Substitutions at an Antibody Interface with Serine Acetyltransferase

The target is a serine acetyltransferase from Curtobacterium, and the sequence shown may be only one domain of it. Enzymes of this family transfer an acetyl group to serine, a step on the route to cysteine.

Target sequence: MEIPAHVEIGSGLQVMHRGFGVVLHPRTVIGNNVTIYHGVTIGRGDVWVPEVASALGGFVIHDDAIICAGAKIICARGSLTIGEGAIVGANAVVTKSVPAGEIWAGCPARRIGTR

The binder is an antibody Fv, made of a heavy-chain variable domain (VH) and a light-chain variable domain (VL). Residues are numbered sequentially along each chain as shown, not by an antibody numbering scheme.

Starting VH and VL: VH: EVQLVESGGGLVQPGGSLRLSCAASGFTFEYPVIHWVRQAPGKGLEWVAYIYTYTGVTDYADSVKGRFTISADTSKNTAYLQMNSLRAEDTAVYYCSREDRTEYDPRAMQYWGQGTLVTVSS VL: DIQMTQSPSSLSASVGDRVTITCRASQAIYPFFAWYQQKPGKAPKLLIYARDNLQSGVPSRFSGSGSGTDFTLTISSLQPEDFATYYCQSTLDLPTFGQGTKVEIK

A model of the two together, with the target as the first chain:
């Protein structure tokens, strides 16, 4: 599990399966009572651009969100937000913000329901 | 000695155009983010536009989108704001500002010019 | 867009007072924020940026704190040169400013 020192984390974070294979981008903010399963990646989509020159703003994982095993949350510019109580399905590839309470799955991920 | 100097402000009629310039000197970092921020008389600060000078990525406030264009000429260390279809509500002091980003945290708008006044009235 | 709401809109204080200004973001953005000072007729000056870092040259009586959506700028002992308008700003996405807080002589 690789969490940069700069990642802000709220209370009650649950890291499933000891966070094996979890990698978070430094510009990630995690709210309260978030659940993150093993194999989750949060990272830049603009990998050919130097980090200091990237237009990435950051990632926000809001309260009560669940990020299921192997999900990839990727952003190339601006911010990407996983809304309050949202669920990102296993192995989903998320490239757009997920609204609060929605369930997204697939590659590319899209809404499949509500929580 | 680092410095930002705005120019190109003035009096213009509604529907007119102006081009603002922001000349930078004394900087050594090559990949800044340049912002334009305006302040109407007696009002607060309003962000207008930015440009990521390495990638050319730009964005605009909704109030100016489609009317204003930000650009940069890195060989001249100068950014520009082309303002078209000007309206009375665009009347403000226009500041350019510079953000030198780090890998972890943005440094916010560390450097500011002294501003140039744009007045839009008939 | 992230909205920043400052409180109070103005306050009166005496030299030596402890002054606290608050800012609330429409969503969690900590540590992606900044505080600015502006005196009449002058450009804004950066005071505090991400993770409560004090900008070089800013007196140590200025400090920031925050978590999630709530941010505070504190001046521990107000000086005559601190009478100004203060702005918070989100740096997470578009750089949106709060409405400002004017600090005046009591």
């Amino acid at each position: 599990m690789e969490i940069p020192a700069h990642v802000e984390i709220g209370s009650g974070l649950q890291v499933m399966h000891r966070g094996f294979g979890v990698v978070l981008h430094p510009r990630t903010v995690i709210g309260n009572n978030v659940t993150i399963y093993h194999g989750v990646t949060i990272g830049r989509g603009d990998v050919w651009v130097p980090e200091v020159a990237s237009a990435l703003g950051g990632f926000v994982i809001h309260d009560d969100a669940i990020i299921c095993a192997g999900a990839k949350i990727i952003c190339a510019r601006g911010s990407l937000t996983i809304g309050e109580g949202a669920i990102v399905g296993a192995n989903a590839v998320v490239t757009k913000s997920v609204p609060a309470g929605e369930i997204w799955a697939g590659c590319p991920a899209r809404r499949i329901g509500t929580r | 000695e680092v410095q930002l100097v705005e120019s190109g402000g003035g009096l213009v009629q509604p529907g007119g155009s102006l081009r603002l310039s922001c000349a930078a000197s004394g900087f050594t970092f090559e990949y800044p983010v340049i912002h334009w921020v305006r302040q109407a008389p007696g009002k607060g600060l309003e962000w207008v536009a930015y440009i990521y000078t390495y990638t050319g990525v730009t964005d605009y406030a909704d109030s100016v989108k489609g009317r204003f264009t930000i650009s940069a000429d890195t060989s001249k260390n100068t950014a520009y704001l082309q303002m078209n279809s000007l309206r009375a509500e665009d009347t403000a002091v226009y500041y350019c500002s510079r953000e030198d980003r780090t890998e972890y945290d943005p440094r916010a708008m560390q450097y500011w010019g002294q501003g140039t006044l744009v007045t839009v009235s008939s | 867009d992230i909205q920043m709401t400052q409180s109070p809109s103005s306050l009166s204080a005496s030299v030596g007072d402890r002054v606290t200004i608050t800012c609330r973001a429409s969503q969690a953005i900590y540590p992606f924020f900044a505080w600015y000072q502006q005196k009449p007729g002058k450009a804004p000056k950066l005071l505090i940026y991400a993770r409560d870092n004090l900008q070089s040259g800013v007196p140590s009586r200025f400090s920031g704190s925050g978590s999630g959506t709530d941010f505070t700028l504190t001046i521990s002992s107000l000086q005559p040169e601190d009478f100004a308008t203060y702005y918070c700003q989100s740096t997470l996405d578009l750089p949106t400013f709060g409405q400002g807080t004017k600090v005046e002589i009591k």

The site on the target combines a short helical stretch (E51, V52, A53), strand residues (V29, G58, V60, S79) and several loops, among them H6 and E8, H25 to R27, S54 to G57, and R77 with G78. It is a mixed surface: small hydrophobic residues lie among acidic E8 and E51 and basic R27 and R77. In the starting design, VH covers the helical stretch and its flanking loops. There Y52 and Y54 lie against target residues from V49 to A55, and D59 forms a salt bridge with target R77. VL covers H6, E8 and the strands, with R51 forming a salt bridge to target E8.

The structures and the binding effects described here are computed, and however plausible they look, none has been measured. Each mutant is compared with the parent, meaning the best design so far, and replaces it only by scoring above it.

The first mutant carries VH Y31G. Y31 sits in CDR-H1, where its ring rests against target A53. The substitution is predicted to be damaging, and the starting design remains the parent. G31 makes only marginal contact with target V52 and A53, and a new hydrogen bond from the backbone of VH T102 to target R27 does not make up the difference. The likely reason is that glycine has no side chain with which to cover this hydrophobic patch.

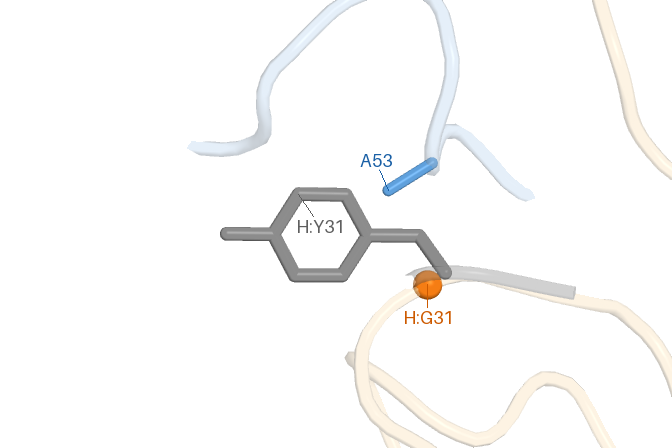
Close-up of VH Y31G beside target A53, with the old side chain in gray, the new one in orange and the target residue in blue. Here and below, any dashes link polar atoms that lie close in one sampled model; the text counts only contacts that most of the models share.

The next mutant carries VL F32L. F32, in CDR-L1, lies against target R27 and V29. The mutant scores above the parent and becomes the new parent. L32 touches the same two target residues, while nearby VL D93 gives up its hydrogen bond to target S79 and comes to rest on G78. Leucine keeps the position hydrophobic, but these contacts do not explain the predicted gain.

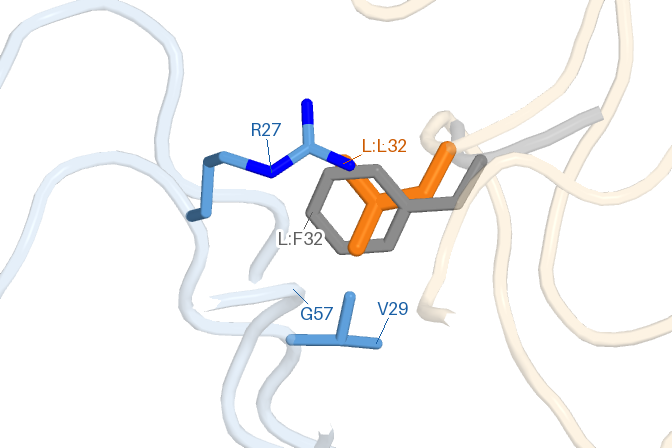
Close-up of VL F32L beside target R27, V29 and G57.

VL L32M acts on the same position, where L32 now contacts target R27 and V29. This mutant scores below the parent, which is kept. M32 still meets R27 but no longer V29. Elsewhere VH Y104 gains contact with target H6 and P26, whereas VH D59 loses its salt bridge with target R77. Methionine is hydrophobic too, so polarity is an unlikely cause; the lost contact with V29 and the changes in VH may both contribute.

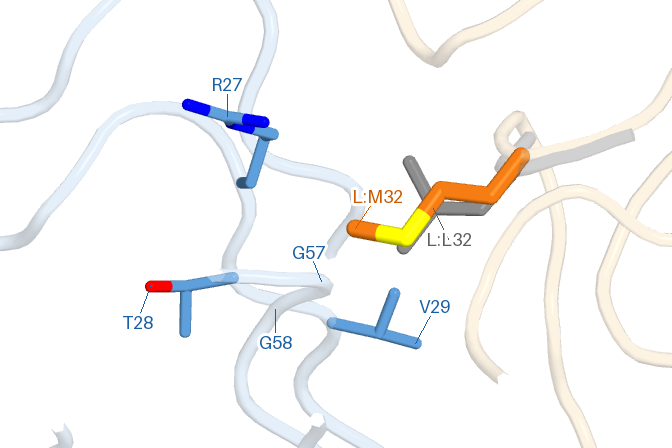
Close-up of VL L32M beside target R27, T28, V29, G57 and G58.

VH R101K follows, in CDR-H3. In this parent, R101 lies against target V52, and its side chain hydrogen-bonds to the backbone of S54. The substitution is predicted to be damaging, so R101 stays. K101 retains both interactions, and the main change is in CDR-H1, where Y31 takes over the contact with V52 that F29 gives up. Charge is conserved as well, so the contacts offer no clear reason for the lower score.

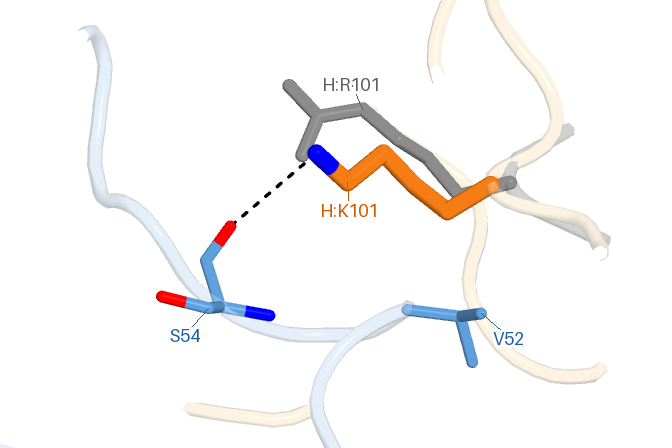
Close-up of VH R101K beside target V52 and S54.

In VL P31K, the substitution falls in CDR-L1, where P31 rests on target E8. It is predicted to be advantageous, and the mutant becomes the parent. The side chain of K31 hydrogen-bonds to the backbone of target H6 and also touches E8 and V29. The whole binder shifts somewhat, and VH R101 now hydrogen-bonds to the backbone of target L56 while sitting close to the like-charged R27. A plausible reason for the gain is that lysine brings a long, positively charged side chain to a spot beside an acidic residue.

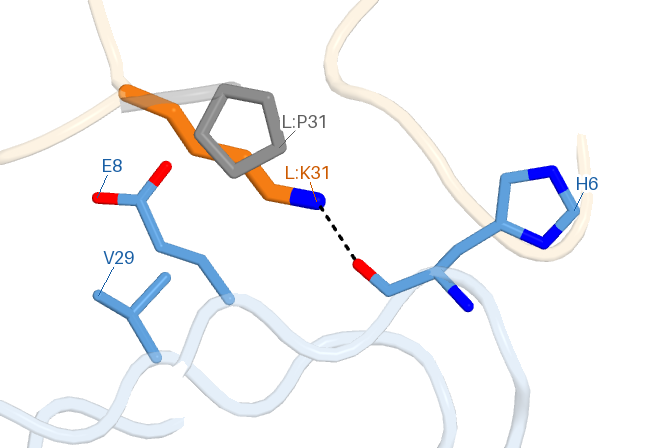
Close-up of VL P31K beside target H6, E8 and V29.

Three substitutions come together in the next mutant: VH R101G, VH D105I and VL K31R. In the parent, the side chain of R101 hydrogen-bonds to the backbone of target S54 and L56, D105 is only marginally near H6, and K31 bonds to the backbone of H6 while touching E8 and V29. The mutant scores far below the parent, which is retained. R31 reproduces the contacts of K31, and I105 gains contact with H6, but G101 loses both hydrogen bonds. That loss is a reasonable suspect, since glycine has no side chain to make them, though the three effects cannot be separated here.

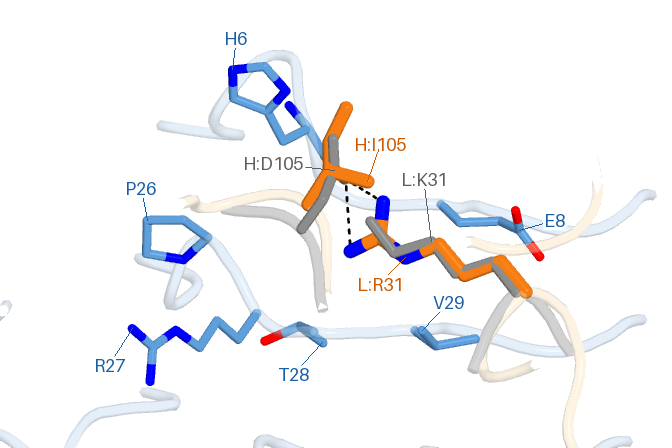
Close-up of VL K31R and VH D105I beside target H6, E8, P26, R27, T28 and V29.

VL K31H tests position 31 alone, starting from the same K31 contacts with target H6, E8 and V29. This mutant scores below the parent, and K31 is kept. H31 still touches E8 but loses both the hydrogen bond to H6 and the contact with V29. Histidine is shorter than lysine and mostly uncharged at neutral pH, which probably accounts for the weaker predicted binding.

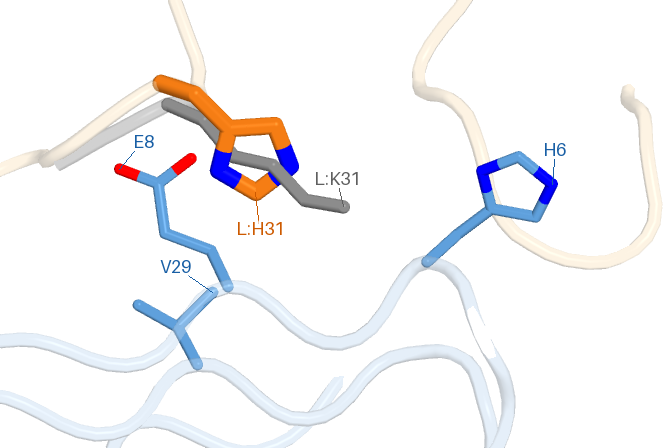
Close-up of VL K31H beside target H6, E8 and V29.

The substitution VL R51K is in CDR-L2, where R51 forms a salt bridge with target E8. It is predicted to be damaging, and the parent stands. K51 preserves the salt bridge, and the backbone of VL K31 even gains a hydrogen bond to E8. The contacts therefore do not account for the result; they show only that keeping the charge is not sufficient here.

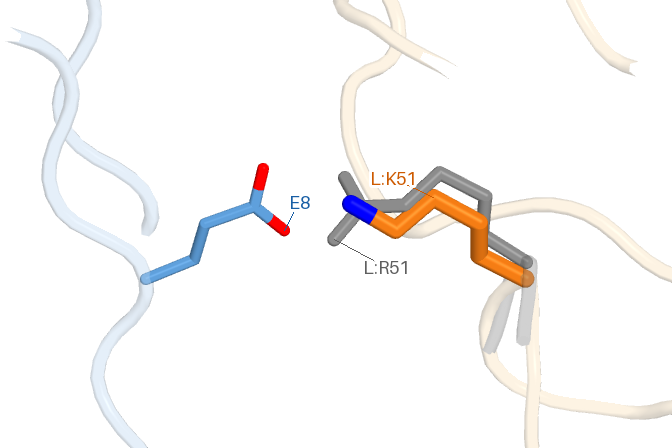
Close-up of VL R51K beside target E8.

With VH R101T, the residue replaced is again the arginine whose side chain hydrogen-bonds to the backbone of target S54 and L56, close to R27. The mutant scores below the parent, and R101 remains. T101 makes only marginal contact with R27, both hydrogen bonds are gone, and VH F29 loses its contact with V52. Threonine is probably too short to reach the partners that arginine reaches.

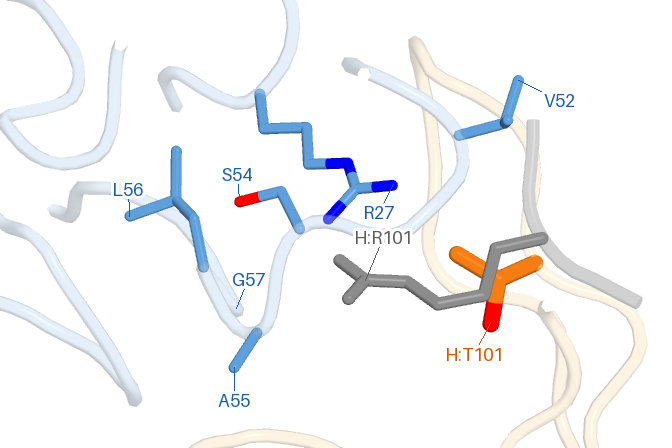
Close-up of VH R101T beside target R27, V52, S54, A55, L56 and G57.

VH F29Y changes a CDR-H1 residue that lies against target V52. The substitution is predicted to be tolerated: the score is about level with the parent's, and the parent is not replaced. Y29 has only marginal contact with V52, while VL L92 gains contact with target V60. Tyrosine keeps the aromatic ring and adds only a hydroxyl group, which fits so small an effect.

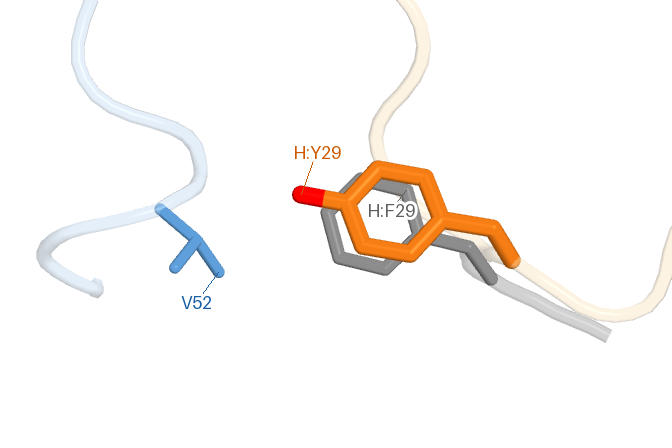
Close-up of VH F29Y beside target V52.

Another mutant combines VH R101K, VH A108G and VL L32F. In the parent, R101 bonds to the backbone of S54 and L56, A108 has no steady contact with the target, and L32 touches V29. The combination scores above the parent and replaces it. K101 keeps both hydrogen bonds and adds contact with target R27 and V52; G108, like A108, has no steady contact; F32 reaches V29, G58 and V60. Some contacts disappear, including the hydrogen bond from VL Y30 to target D63. The broader hydrophobic coverage by F32 may help, but none of the three substitutions can be credited on its own.

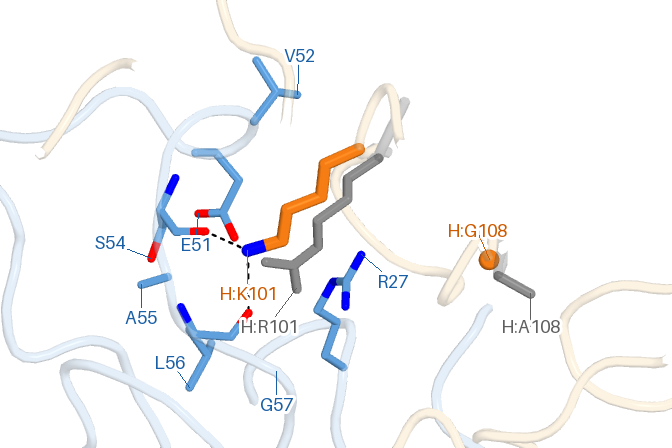
Close-up of VH R101K and VH A108G beside target R27, E51, V52, S54, A55, L56 and G57.

In VL L92T, the substitution lies in CDR-L3, where L92 sits against target V60 and S79. It is predicted to be damaging, and L92 is kept. T92 is only marginally near S79 and does not reach V60, and VH F29 also loses V52. Threonine is smaller and more polar than leucine, so it is likely a poorer partner for the hydrophobic V60.

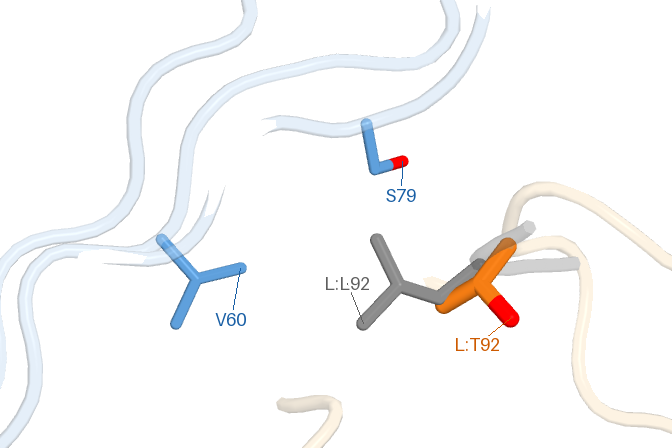
Close-up of VL L92T beside target V60 and S79.

VL R51E reverses the charge of the residue that forms the salt bridge with target E8. The mutant scores below the parent, so R51 stays. E51 of VL now faces E8 with a like charge, and a new hydrogen bond from the backbone of VL K31 to E8 does not compensate. Repulsion between the two acidic side chains is the probable reason.

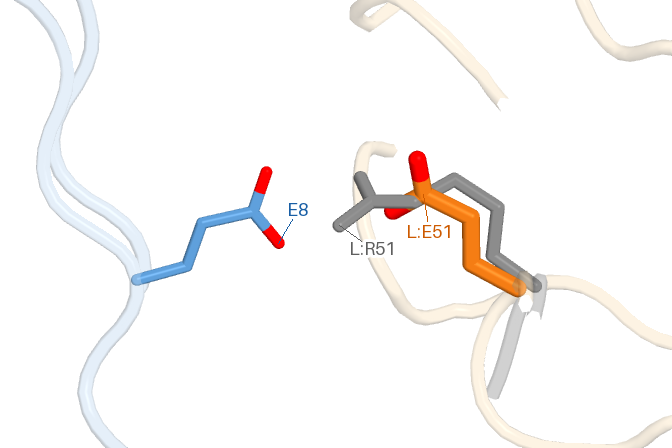
Close-up of VL R51E beside target E8.

The CDR-L1 substitution VL Y30S replaces a tyrosine that touches target E8, V29 and V60. This mutant also scores below the parent, which is kept. S30 still meets V29 but loses E8 and V60. The likely cause is size, since serine lacks the broad aromatic ring that spans these residues.

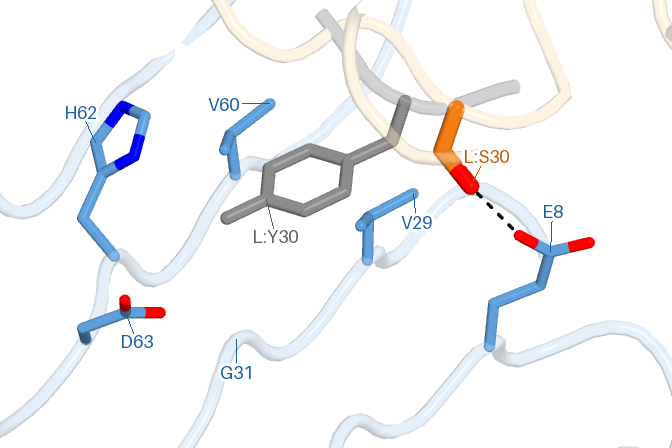
Close-up of VL Y30S beside target E8, V29, G31, V60, H62 and D63.

VH T102Q, VH Y104H and VL F32Q are made together. In the parent, the backbone of T102 hydrogen-bonds to target R27, Y104 lies against H6 and P26, and F32 covers V29, G58 and V60. The mutant is predicted to be damaged by the set, and the parent is unchanged. Q102 keeps its backbone bond, H104 loses P26, and the side chain of Q32 bonds to the backbone of G57 but gives up all three contacts of F32. Placing a polar side chain against a hydrophobic patch may be part of the cause, though the shares of the three substitutions remain unknown.

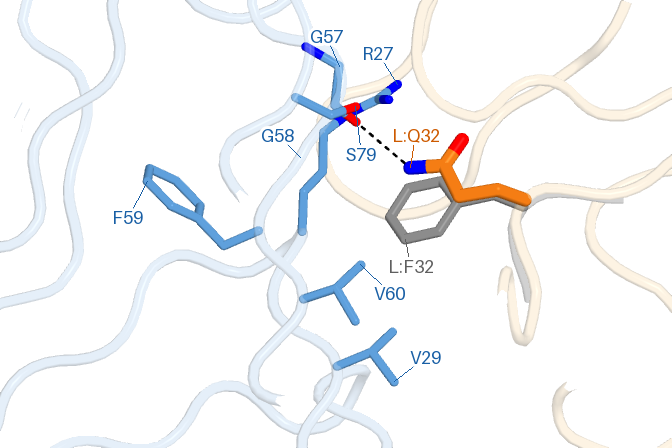
Close-up of VL F32Q beside target R27, V29, G57, G58, F59, V60 and S79.

VL R51H returns to the salt bridge between R51 and target E8. It scores below the parent, and R51 is retained. H51 makes only marginal contact with E8, and the salt bridge is gone. VL Y30 gains contact with G31, but VH F29 loses V52. Because histidine is mostly neutral at neutral pH, the loss of a firm positive charge beside E8 is a likely reason.

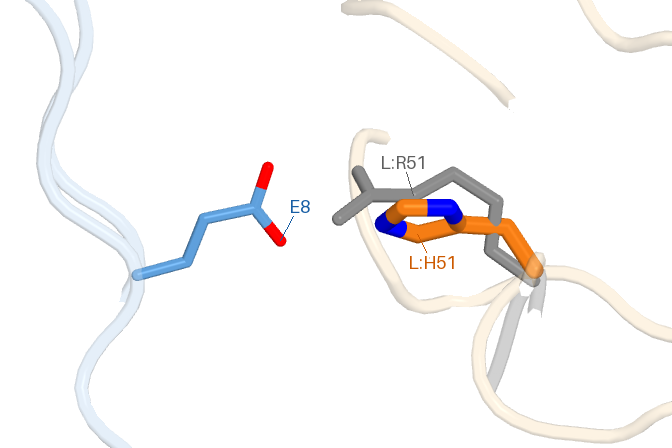
Close-up of VL R51H beside target E8.

VH T58D alters a CDR-H2 residue whose backbone hydrogen-bonds to target R77. The substitution is predicted to be tolerated, scoring about the same as the parent, which stays in place. D58 keeps the bond, and VH E103 loses its contact with P26. Since the bond comes from the backbone, a change of side chain would be expected to matter little.

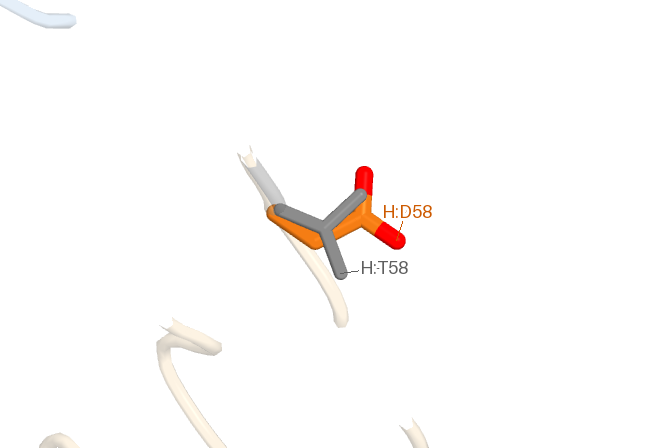
Close-up of VH T58D, where no target residue is close enough to be drawn.

The best design overall is therefore the mutant that brought in VH R101K, VH A108G and VL L32F. Relative to the starting design it carries VH R101K, VH A108G and VL P31K, with VL position 32 back at its original phenylalanine. It is predicted to bind far better than the start.

Final VH and VL: VH: EVQLVESGGGLVQPGGSLRLSCAASGFTFEYPVIHWVRQAPGKGLEWVAYIYTYTGVTDYADSVKGRFTISADTSKNTAYLQMNSLRAEDTAVYYCSREDKTEYDPRGMQYWGQGTLVTVSS VL: DIQMTQSPSSLSASVGDRVTITCRASQAIYKFFAWYQQKPGKAPKLLIYARDNLQSGVPSRFSGSGSGTDFTLTISSLQPEDFATYYCQSTLDLPTFGQGTKVEIK

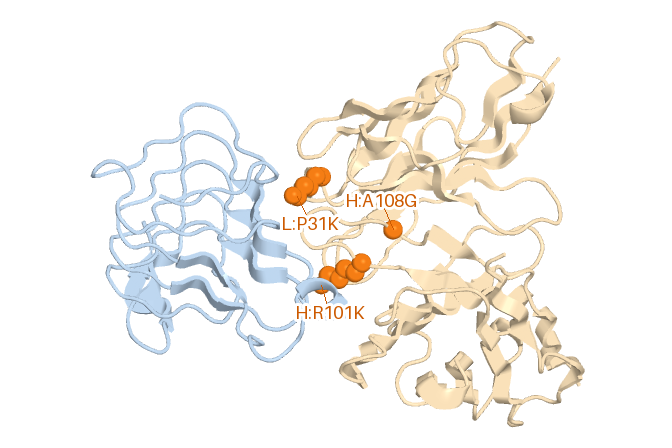
The whole final complex, with the target in pale blue, the binder in pale orange and the side chains that differ from the start as orange spheres.

What the predictions favor at this site begins with positive charge on VL near target E8. Arginine is preferred at VL position 51: lysine, histidine and glutamate all score lower, even though lysine keeps the salt bridge. At VL position 31, lysine improves on proline and outscores histidine; arginine was tried only within a strongly damaging set, so its own effect is unknown. An acidic residue facing E8 is best avoided.

Beside this charged edge, the strand surface around V29 and V60 favors hydrophobic or aromatic side chains from VL: tyrosine over serine at position 30, and leucine over threonine at position 92. Position 32 depends on context. Leucine improves on phenylalanine in the starting design, yet phenylalanine returns as part of a better combination. Methionine scores lower there, and glutamine appears only in a damaging set.

On VH, position 31 needs a substantial side chain such as tyrosine against A53, not glycine. Position 29 accepts phenylalanine or tyrosine near V52, and position 58 accepts threonine or aspartate while its backbone holds R77. Position 101 appears to need a long basic side chain that reaches the backbone of S54 and L56. Threonine scores lower, and glycine occurs only in a strongly damaging set. Lysine is less clear, since it scores lower than arginine alone in an earlier parent but belongs to the best combination. VH Y52, Y54 and D59 also make contacts in the final model, but no substitution tests them, so their importance remains an open question.